User: The target is 3-deoxy-manno-octulosonate cytidylyltransferase from Aquificota.

Target sequence: MAVIIIPARLGSTRLKNKLLLKAGGKPIIKWTAENCLRVKSAEKVIVATDSEQIMEVFKESKDIDVVLTPSDLKSGTDRVAFVARNLKTERVVNVQGDEPLIDPDDIDRLIRSLDRSDVSTLSFPLKDEGDYLNPNIVKVVTDKDNYALYFSRSPIPYCRDADFSQMARTYKNIILKHIGIYGYKWDVLMEFAYSMEESPIEQIEKLEQLRLLYNGYRIKVITAKKDTVGIDTEEDFKYFCKIVEEQENKG

Starting nanobody, numbered sequentially along the chain: QVQLQESGGGLVQPGGSLRLSCAASGSISSIFLMGWYRQVPGKERELVATITDTGKTRFADSARGRFTISRGNAKNTVYLQMNNLKPEDTAVYYCWSLANYEEPSETWGQGTQVTVSS

Backbone model:
Amino acid sequence: MAVIIIPARLGSTRLKNKLLLKAGGKPIIKWTAENCLRVKSAEKVIVATDSEQIMEVFKESKDIDVVLTPSDLKSGTDRVAFVARNLKTERVVNVQGDEPLIDPDDIDRLIRSLDRSDVSTLSFPLKDEGDYLNPNIVKVVTDKDNYALYFSRSPIPYCRDADFSQMARTYKNIILKHIGIYGYKWDVLMEFAYSMEESPIEQIEKLEQLRLLYNGYRIKVITAKKDTVGIDTEEDFKYFCKIVEEQENKG
Amino acid sequence: QVQLQESGGGLVQPGGSLRLSCAASGSISSIFLMGWYRQVPGKERELVATITDTGKTRFADSARGRFTISRGNAKNTVYLQMNNLKPEDTAVYYCWSLANYEEPSETWGQGTQVTVSS
């Protein structure tokens, strides 16, 4: 069992106030939180925010707790740790507020992976060379036991012979995109937020999970069964709205 | 329920040294992290150093290289050795602890004044 904590700050620069944008009459943050309620191993879902507007979204929700957190916390992970420091739970999942499409069963597998790991995350096989080359899509390389060797915005592992499609077909489930959701043992989350030194490589890549690798922690990588798309751009939002419309037309 | 008691503050000249002590009592077996924060009047408390129950340490940039943090033999006392003190180190220093997830709590000491002046 785990507590899912969704850090939600309103100050997005790419899509203004994106967590409050509505698809099917419902804000993105509410879609994300309600999706997390479907996770079988989730004992509680908490939205952690510095915004009264986001607090208001959950005013009448009975199954989703919302907590006001300081506005000066430096990261979503620091916001999750701030809430978790006072929770009686060994396991914490950080789900970003803009991830309404992550499959709850994949989150459940991530939580269960903490039986044999201290930190876990998700990946999905890359199918498109454009995504492989895109520095906004993080790539992860794993060892034979599915622990992360490295995360990078660069295309890793490098396809030396230049035919991505042939390499991805030949070496199935090896060229992976990272899905930025994390399961933590409580102790490691507290160390990350309060004790673990920031690393040069996380600053160069702008990837906070590299702090874990740099400090000798291992990250278990679970291959998701379904792909997902986070909501970062107007195109992503329009795509999500289309998905919601299709679901409502079936109902 | 952890209680924290600081000692060792005082007045020191620039370039001098002080050693702060923090003694924990009560439910000390539940302590996961201990450390030191400091506060200048009108500003937020800022992290100075932390130490885990396994001896891993972290320092703020302003303290790195000048300060060290350690735990006593019984693991219920934490020390902050402050060397090469500067006027900007003047603050109230608070001992801080975080208990483990089985009985989660955040505990602060009463604070001890450190003043660095010529």

Model: All structures and outcomes here are computed predictions, not experimental measurements.

User: The binder's Tyr101, in CDR3, rests against target Thr89, Glu90 and Trp186. How does tyrosine 101 to methionine rate for binding?

Model: Very harmful, the predictions suggest. The variant has no reliable pose, perhaps because methionine alone cannot replace the ring's broad contact.

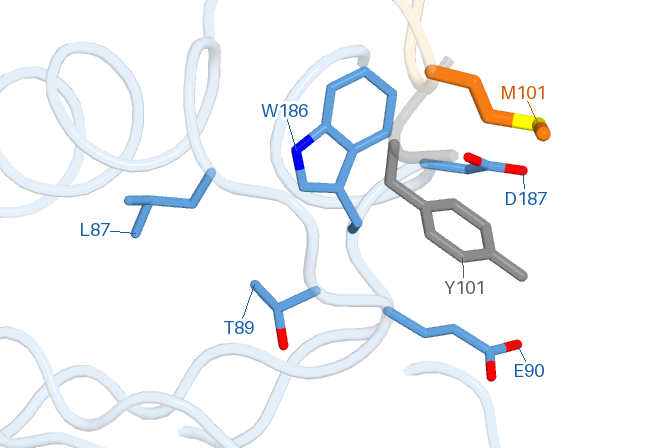
Tyrosine 101 to methionine, overlaid on the earlier pose, with the old side chain gray, the new one orange and target residues, including Thr89, Glu90 and Trp186, blue. Dashes in these pictures mark polar contacts in a single prediction; the text follows the consensus of the predictions, so the two can differ.

User: Binder Pro104 lies against target Asn86, Leu87 and Lys88. Binder Thr57 grazes target Ser195 and Glu197, and binder Ala99 and Asn100 graze target Trp186. Would threonine 57 to proline, alanine 99 to tryptophan, asparagine 100 to threonine and proline 104 to serine together mature affinity?

Model: No, predicted affinity erodes sharply, and no dependable pose emerges. Adding one proline and removing another may reshape the loops, but no swap can be singled out.

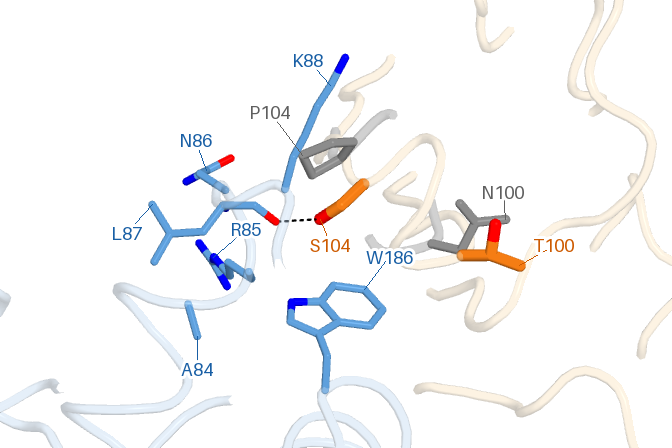
Proline 104 to serine and asparagine 100 to threonine, near target Asn86, Leu87, Lys88 and Trp186.

User: Binder Ser105 has no consistent target contact. Good or bad for binding: serine 105 to threonine?

Model: Bad, by a large predicted margin. The binder cannot be placed with confidence, which the contacts do not explain.

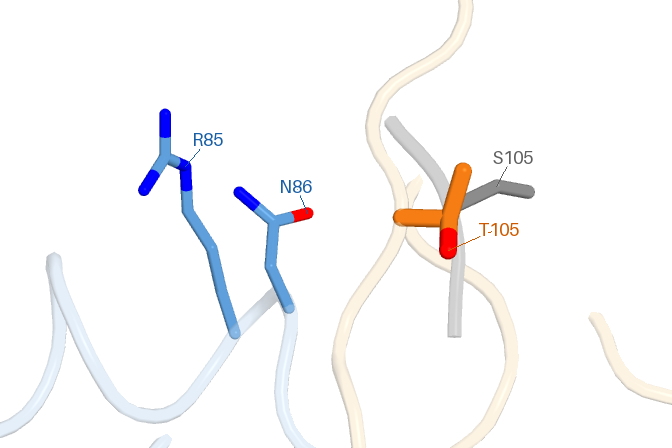
Serine 105 to threonine, overlaid on the earlier pose, near target Arg85 and Asn86.

User: Rate tyrosine 101 to alanine, at the binder's contact with target Thr89, Glu90 and Trp186.

Model: Strongly harmful, as modelled, with no credible pose. A methyl group probably cannot span that patch.

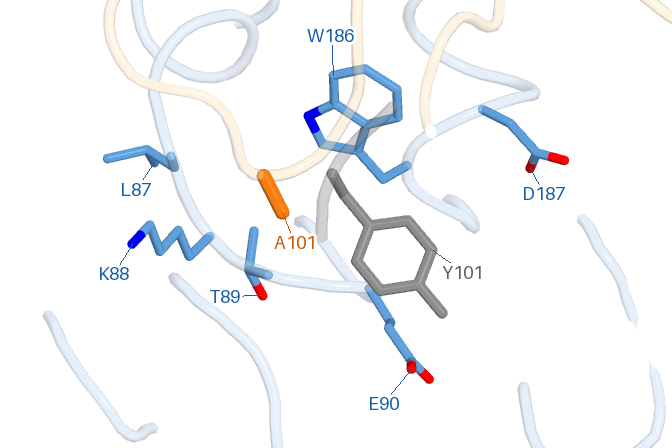
Tyrosine 101 to alanine, near target Thr89, Glu90 and Trp186.

User: Would tyrosine 101 to asparagine, facing the same patch, mature affinity?

Model: No, computed affinity falls steeply, and the pose is uncertain. A short polar amide likely offers too little packing surface.

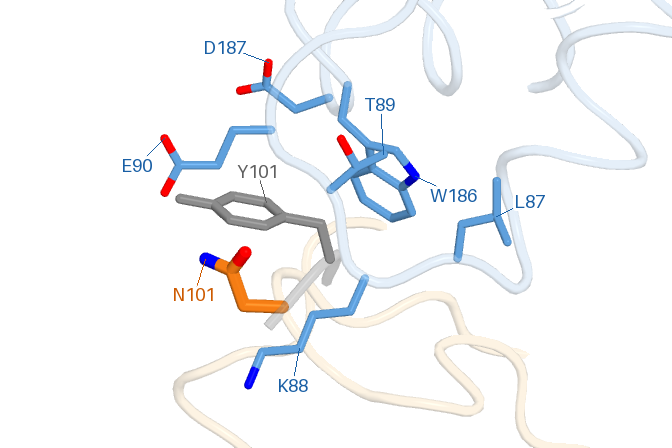
Tyrosine 101 to asparagine, near target Thr89, Glu90 and Trp186.

User: Good or bad at that same contact: tyrosine 101 to arginine?

Model: Very bad, by prediction. Arginine could in principle pair with target Glu90, but no trustworthy pose appears, suggesting that charge does not replace the lost packing.

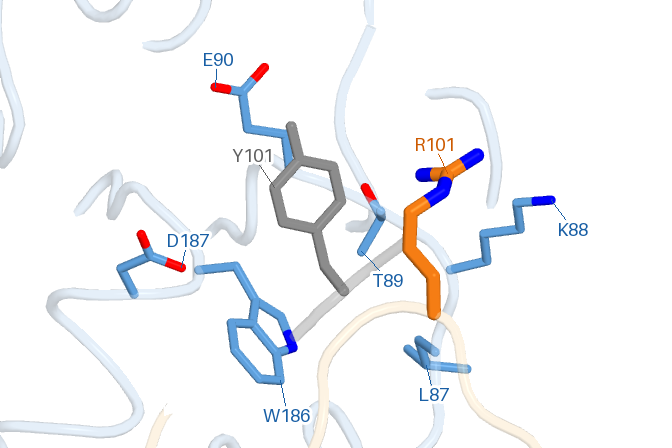
Tyrosine 101 to arginine, overlaid on the earlier pose, near target Thr89, Glu90 and Trp186.

User: Binder Phe32, in CDR1, sits against Trp186, Asp187, Met190 and Glu191 on a target helix. Rate phenylalanine 32 to tryptophan.

Model: Expected to be very harmful. No clear pose results, possibly because the larger ring crowds the helix.

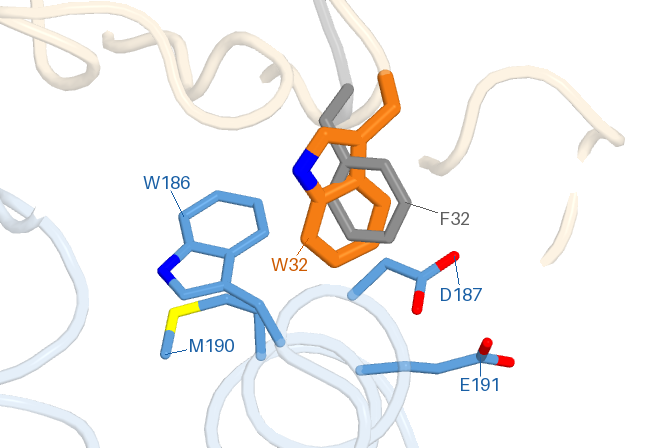
Phenylalanine 32 to tryptophan, near target Trp186, Asp187, Met190 and Glu191.

User: Beside Phe32's helix contact, binder Leu33 meets target Met190 and Tyr194, while binder Asp53 and Glu103 make no lasting contact. Would phenylalanine 32 to asparagine, leucine 33 to methionine, aspartate 53 to asparagine and glutamate 103 to valine mature affinity?

Model: No, predicted affinity drops heavily, leaving no convincing pose. Losing hydrophobic cover over target Met190 may contribute, though the swaps cannot be separated.

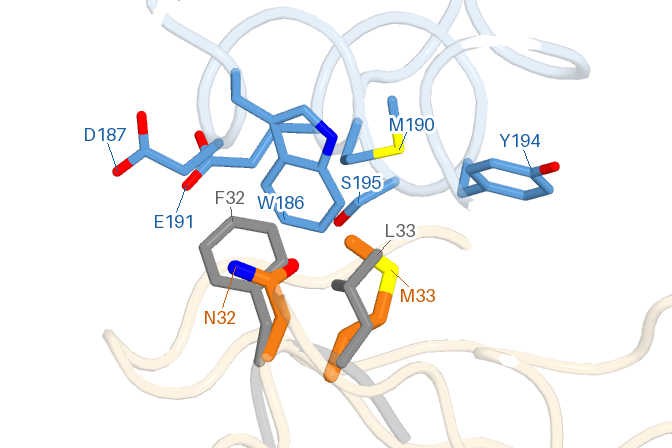
Phenylalanine 32 to asparagine and leucine 33 to methionine, near target Trp186, Met190 and Tyr194.

User: Binder Arg58, in CDR2, hydrogen-bonds to the target's Ala193 backbone and leans on its Tyr194 and Ser195. Good or bad: arginine 58 to isoleucine?

Model: Bad, with far weaker predicted binding and an unresolved pose. Isoleucine's side chain cannot donate that hydrogen bond, a plausible cause.

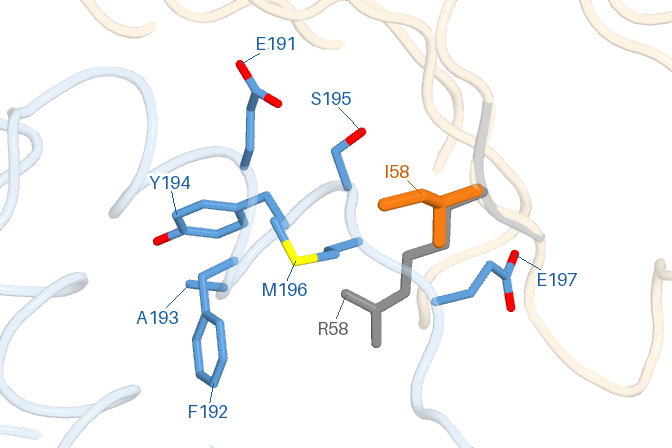
Arginine 58 to isoleucine, overlaid on the earlier pose, near target Ala193, Tyr194 and Ser195.

User: Rate arginine 58 to lysine, at that same backbone contact.

Model: Beneficial, the predictions suggest, so this variant replaces the start as the working design. Lys58 keeps the bond to target Ala193 and lies against target Ser195 and Glu197. It also sits near the like-charged target Arg211, and binder Lys56 loses its salt bridge to target Glu191. A slimmer hydrogen-bond donor may fit well enough to outweigh those costs.

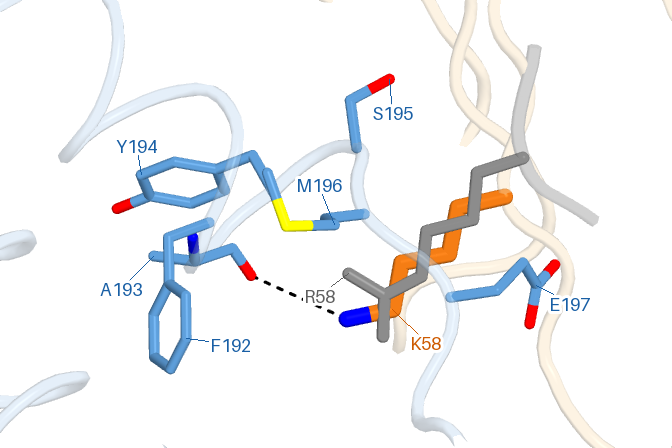
Arginine 58 to lysine, near target Ala193, Ser195 and Glu197.

User: Binder Lys58 now holds those contacts, and binder Ile51 just brushes target Ser195. Would isoleucine 51 to leucine with lysine 58 to methionine mature affinity?

Model: No, modelled affinity erodes severely, without a reliable pose. Methionine, like isoleucine at 58, lacks the charge and the donor group, although the swap at 51 may also matter.

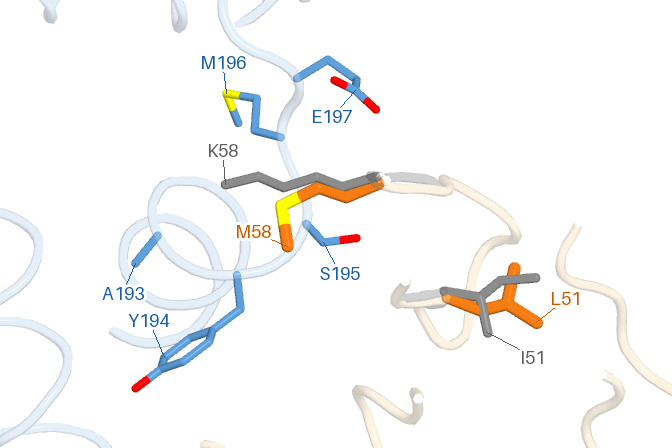
Lysine 58 to methionine and isoleucine 51 to leucine, overlaid on the earlier pose, near target Ala193, Ser195 and Glu197.

User: Binder Phe32 and Tyr101 both still press on target Trp186, binder Ala99 skims it, and binder Lys58 bonds to target Ala193. Good or bad: phenylalanine 32 to leucine, lysine 58 to arginine, alanine 99 to threonine and tyrosine 101 to arginine?

Model: Bad, with predicted binding far below the working design's. Leu32 keeps target Asp187, Met190 and Glu191, Arg101 keeps target Thr89 and Glu90, and Arg58 keeps the backbone bond and regains target Tyr194. But binder positions 32, 98 and 101 all lose target Trp186, which Thr99 only skims. Uncovering that ring and undoing the favorable lysine may both hurt.

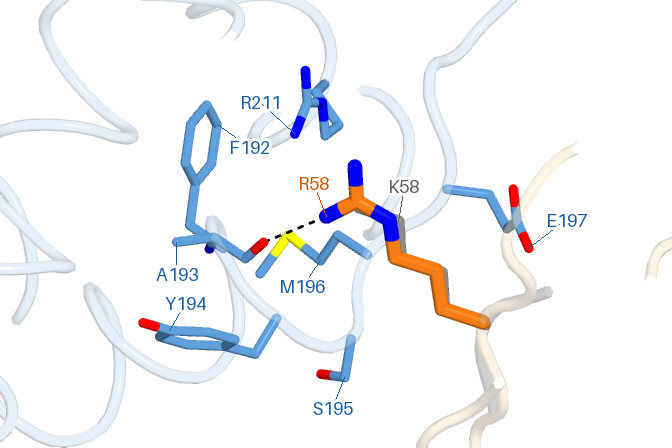
Lysine 58 to arginine, near target Ala193, Tyr194, Glu197 and Arg211.

User: Binder Lys56 hydrogen-bonds to target Tyr217 and, through its own backbone, target Ser195. Binder Phe32 and Leu33 share target Met190, and binder Tyr101 covers its usual patch. Rate phenylalanine 32 to lysine, leucine 33 to methionine, lysine 56 to arginine and tyrosine 101 to arginine.

Model: Harmful, as computed, so the working design stays. Lys32 and Arg101 form salt bridges with target Asp187 and Glu90, respectively. Met33 meets target Met190, Glu191 and Tyr194, and Arg56 hydrogen-bonds to target Asn215. Binder Asn100 gains target Trp186 and Asp187, but binder positions 32, 98 and 101 again lose that tryptophan. The new charge pairs apparently do not repay the lost packing.

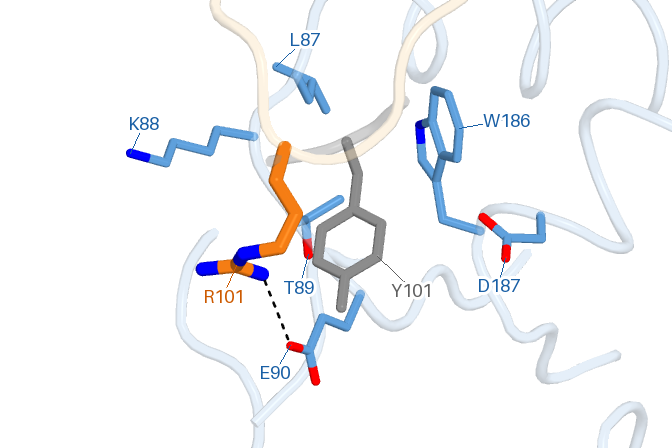
Tyrosine 101 to arginine, near target Thr89, Glu90 and Trp186.

User: Binder Phe32 and Tyr101 touch target Trp186, while binder Glu102 and Ser105 only graze target Lys88 and Asn86, respectively. Would phenylalanine 32 to isoleucine, tyrosine 101 to methionine, glutamate 102 to serine and serine 105 to threonine mature affinity?

Model: Yes, predicted affinity improves, and all four swaps join the working design. Ile32 holds target Trp186, Asp187 and Met190. Met101 lies along target Lys88, Thr89 and Glu90, while Ser102 stays marginal. Thr105 bonds to the target's Arg85 backbone and touches its Lys88 and Trp186.

Binder Tyr37 and Lys58 gain hydrogen bonds to target Arg85 and the target Met196 backbone, respectively, though binder Leu33, Leu98 and Pro104 each lose a contact. Met101 and Thr105 each fare very poorly alone, so their effect seems to depend on the surrounding sequence. Perhaps Thr105 covers the tryptophan that Met101 leaves.

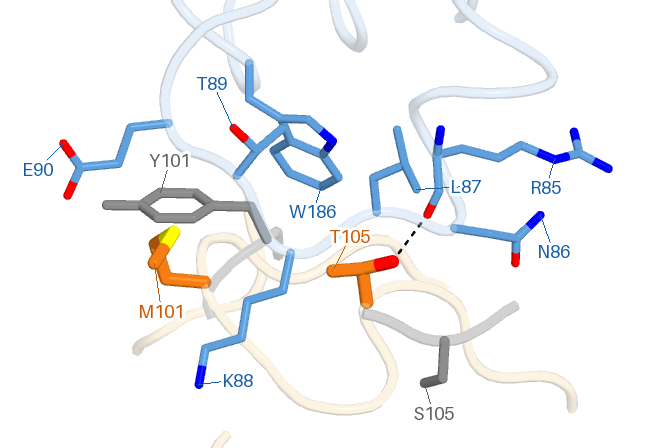
Tyrosine 101 to methionine and serine 105 to threonine, near target Arg85, Lys88, Glu90 and Trp186.

User: Binder Asp53 now sits near the like-charged target Glu191, and binder Asn100 rests on target Trp186. Good or bad: aspartate 53 to lysine with asparagine 100 to serine?

Model: Good, by prediction, and both enter the working design. Lys53 has no stable contact, while Ser100 keeps target Trp186 and hydrogen-bonds to target Asp187. Binder Thr50 gains a bond to target Ser195 and binder Thr52 meets target Glu191, although binder Thr105 loses target Lys88. Relieved repulsion, the new bonds or both could explain the gain.

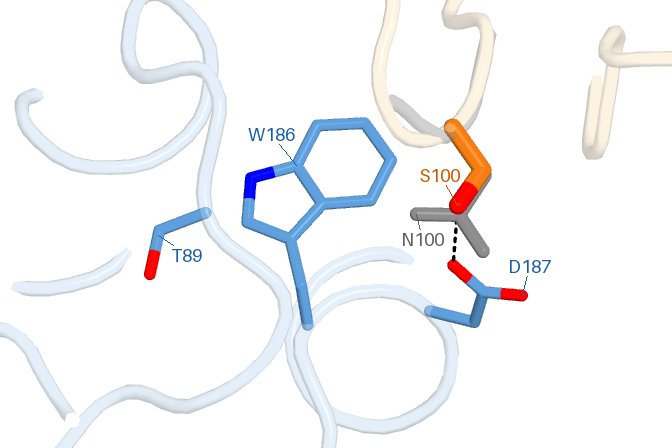
Asparagine 100 to serine, near target Thr89, Trp186 and Asp187.

User: Which design is best overall?

Model: The current working design, with a confidently modelled interface and far better predicted binding than the start. It carries Ile32, Lys53, Lys58, Ser100, Met101, Ser102 and Thr105.

Its sequence: QVQLQESGGGLVQPGGSLRLSCAASGSISSIILMGWYRQVPGKERELVATITKTGKTKFADSARGRFTISRGNAKNTVYLQMNNLKPEDTAVYYCWSLASMSEPTETWGQGTQVTVSS

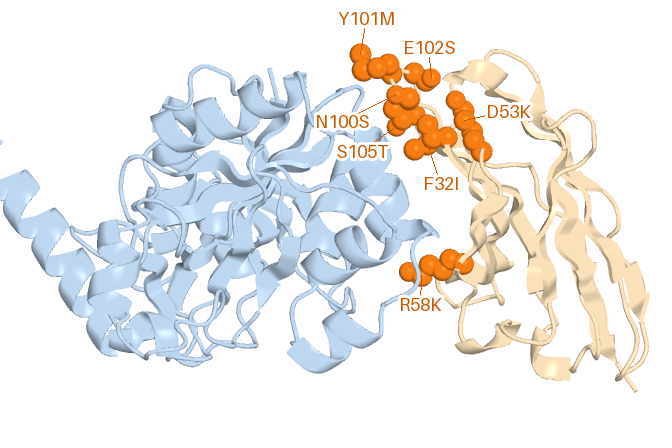
The whole final complex, with the target pale blue, the binder pale orange and side chains that differ from the start as orange spheres.

User: What does this target want from a binder?

Model: The predictions favor covering the target's Trp186, Met190 and Tyr194 with hydrophobic binder residues, here Ile32, Trp96 and Leu98. Small hydroxyl side chains at binder 100 and 105 add cover on Trp186 while making hydrogen bonds. Binder 101 needs a sizable uncharged side chain against target Thr89 and Glu90: tyrosine, or methionine alongside its companion swaps.

Around that core they favor polar anchors: binder Lys58 and Thr50 bonding to the target backbone, binder Arg64 and the Phe59 backbone holding target Glu197, and binder Tyr37 and Glu106 holding target Arg85.

In the binder, they disfavor nonpolar residues at 58, tryptophan at 32, short or charged residues at 101, and possibly an acid at 53. Variants that uncover target Trp186 at several positions fare worse, even when they add salt bridges.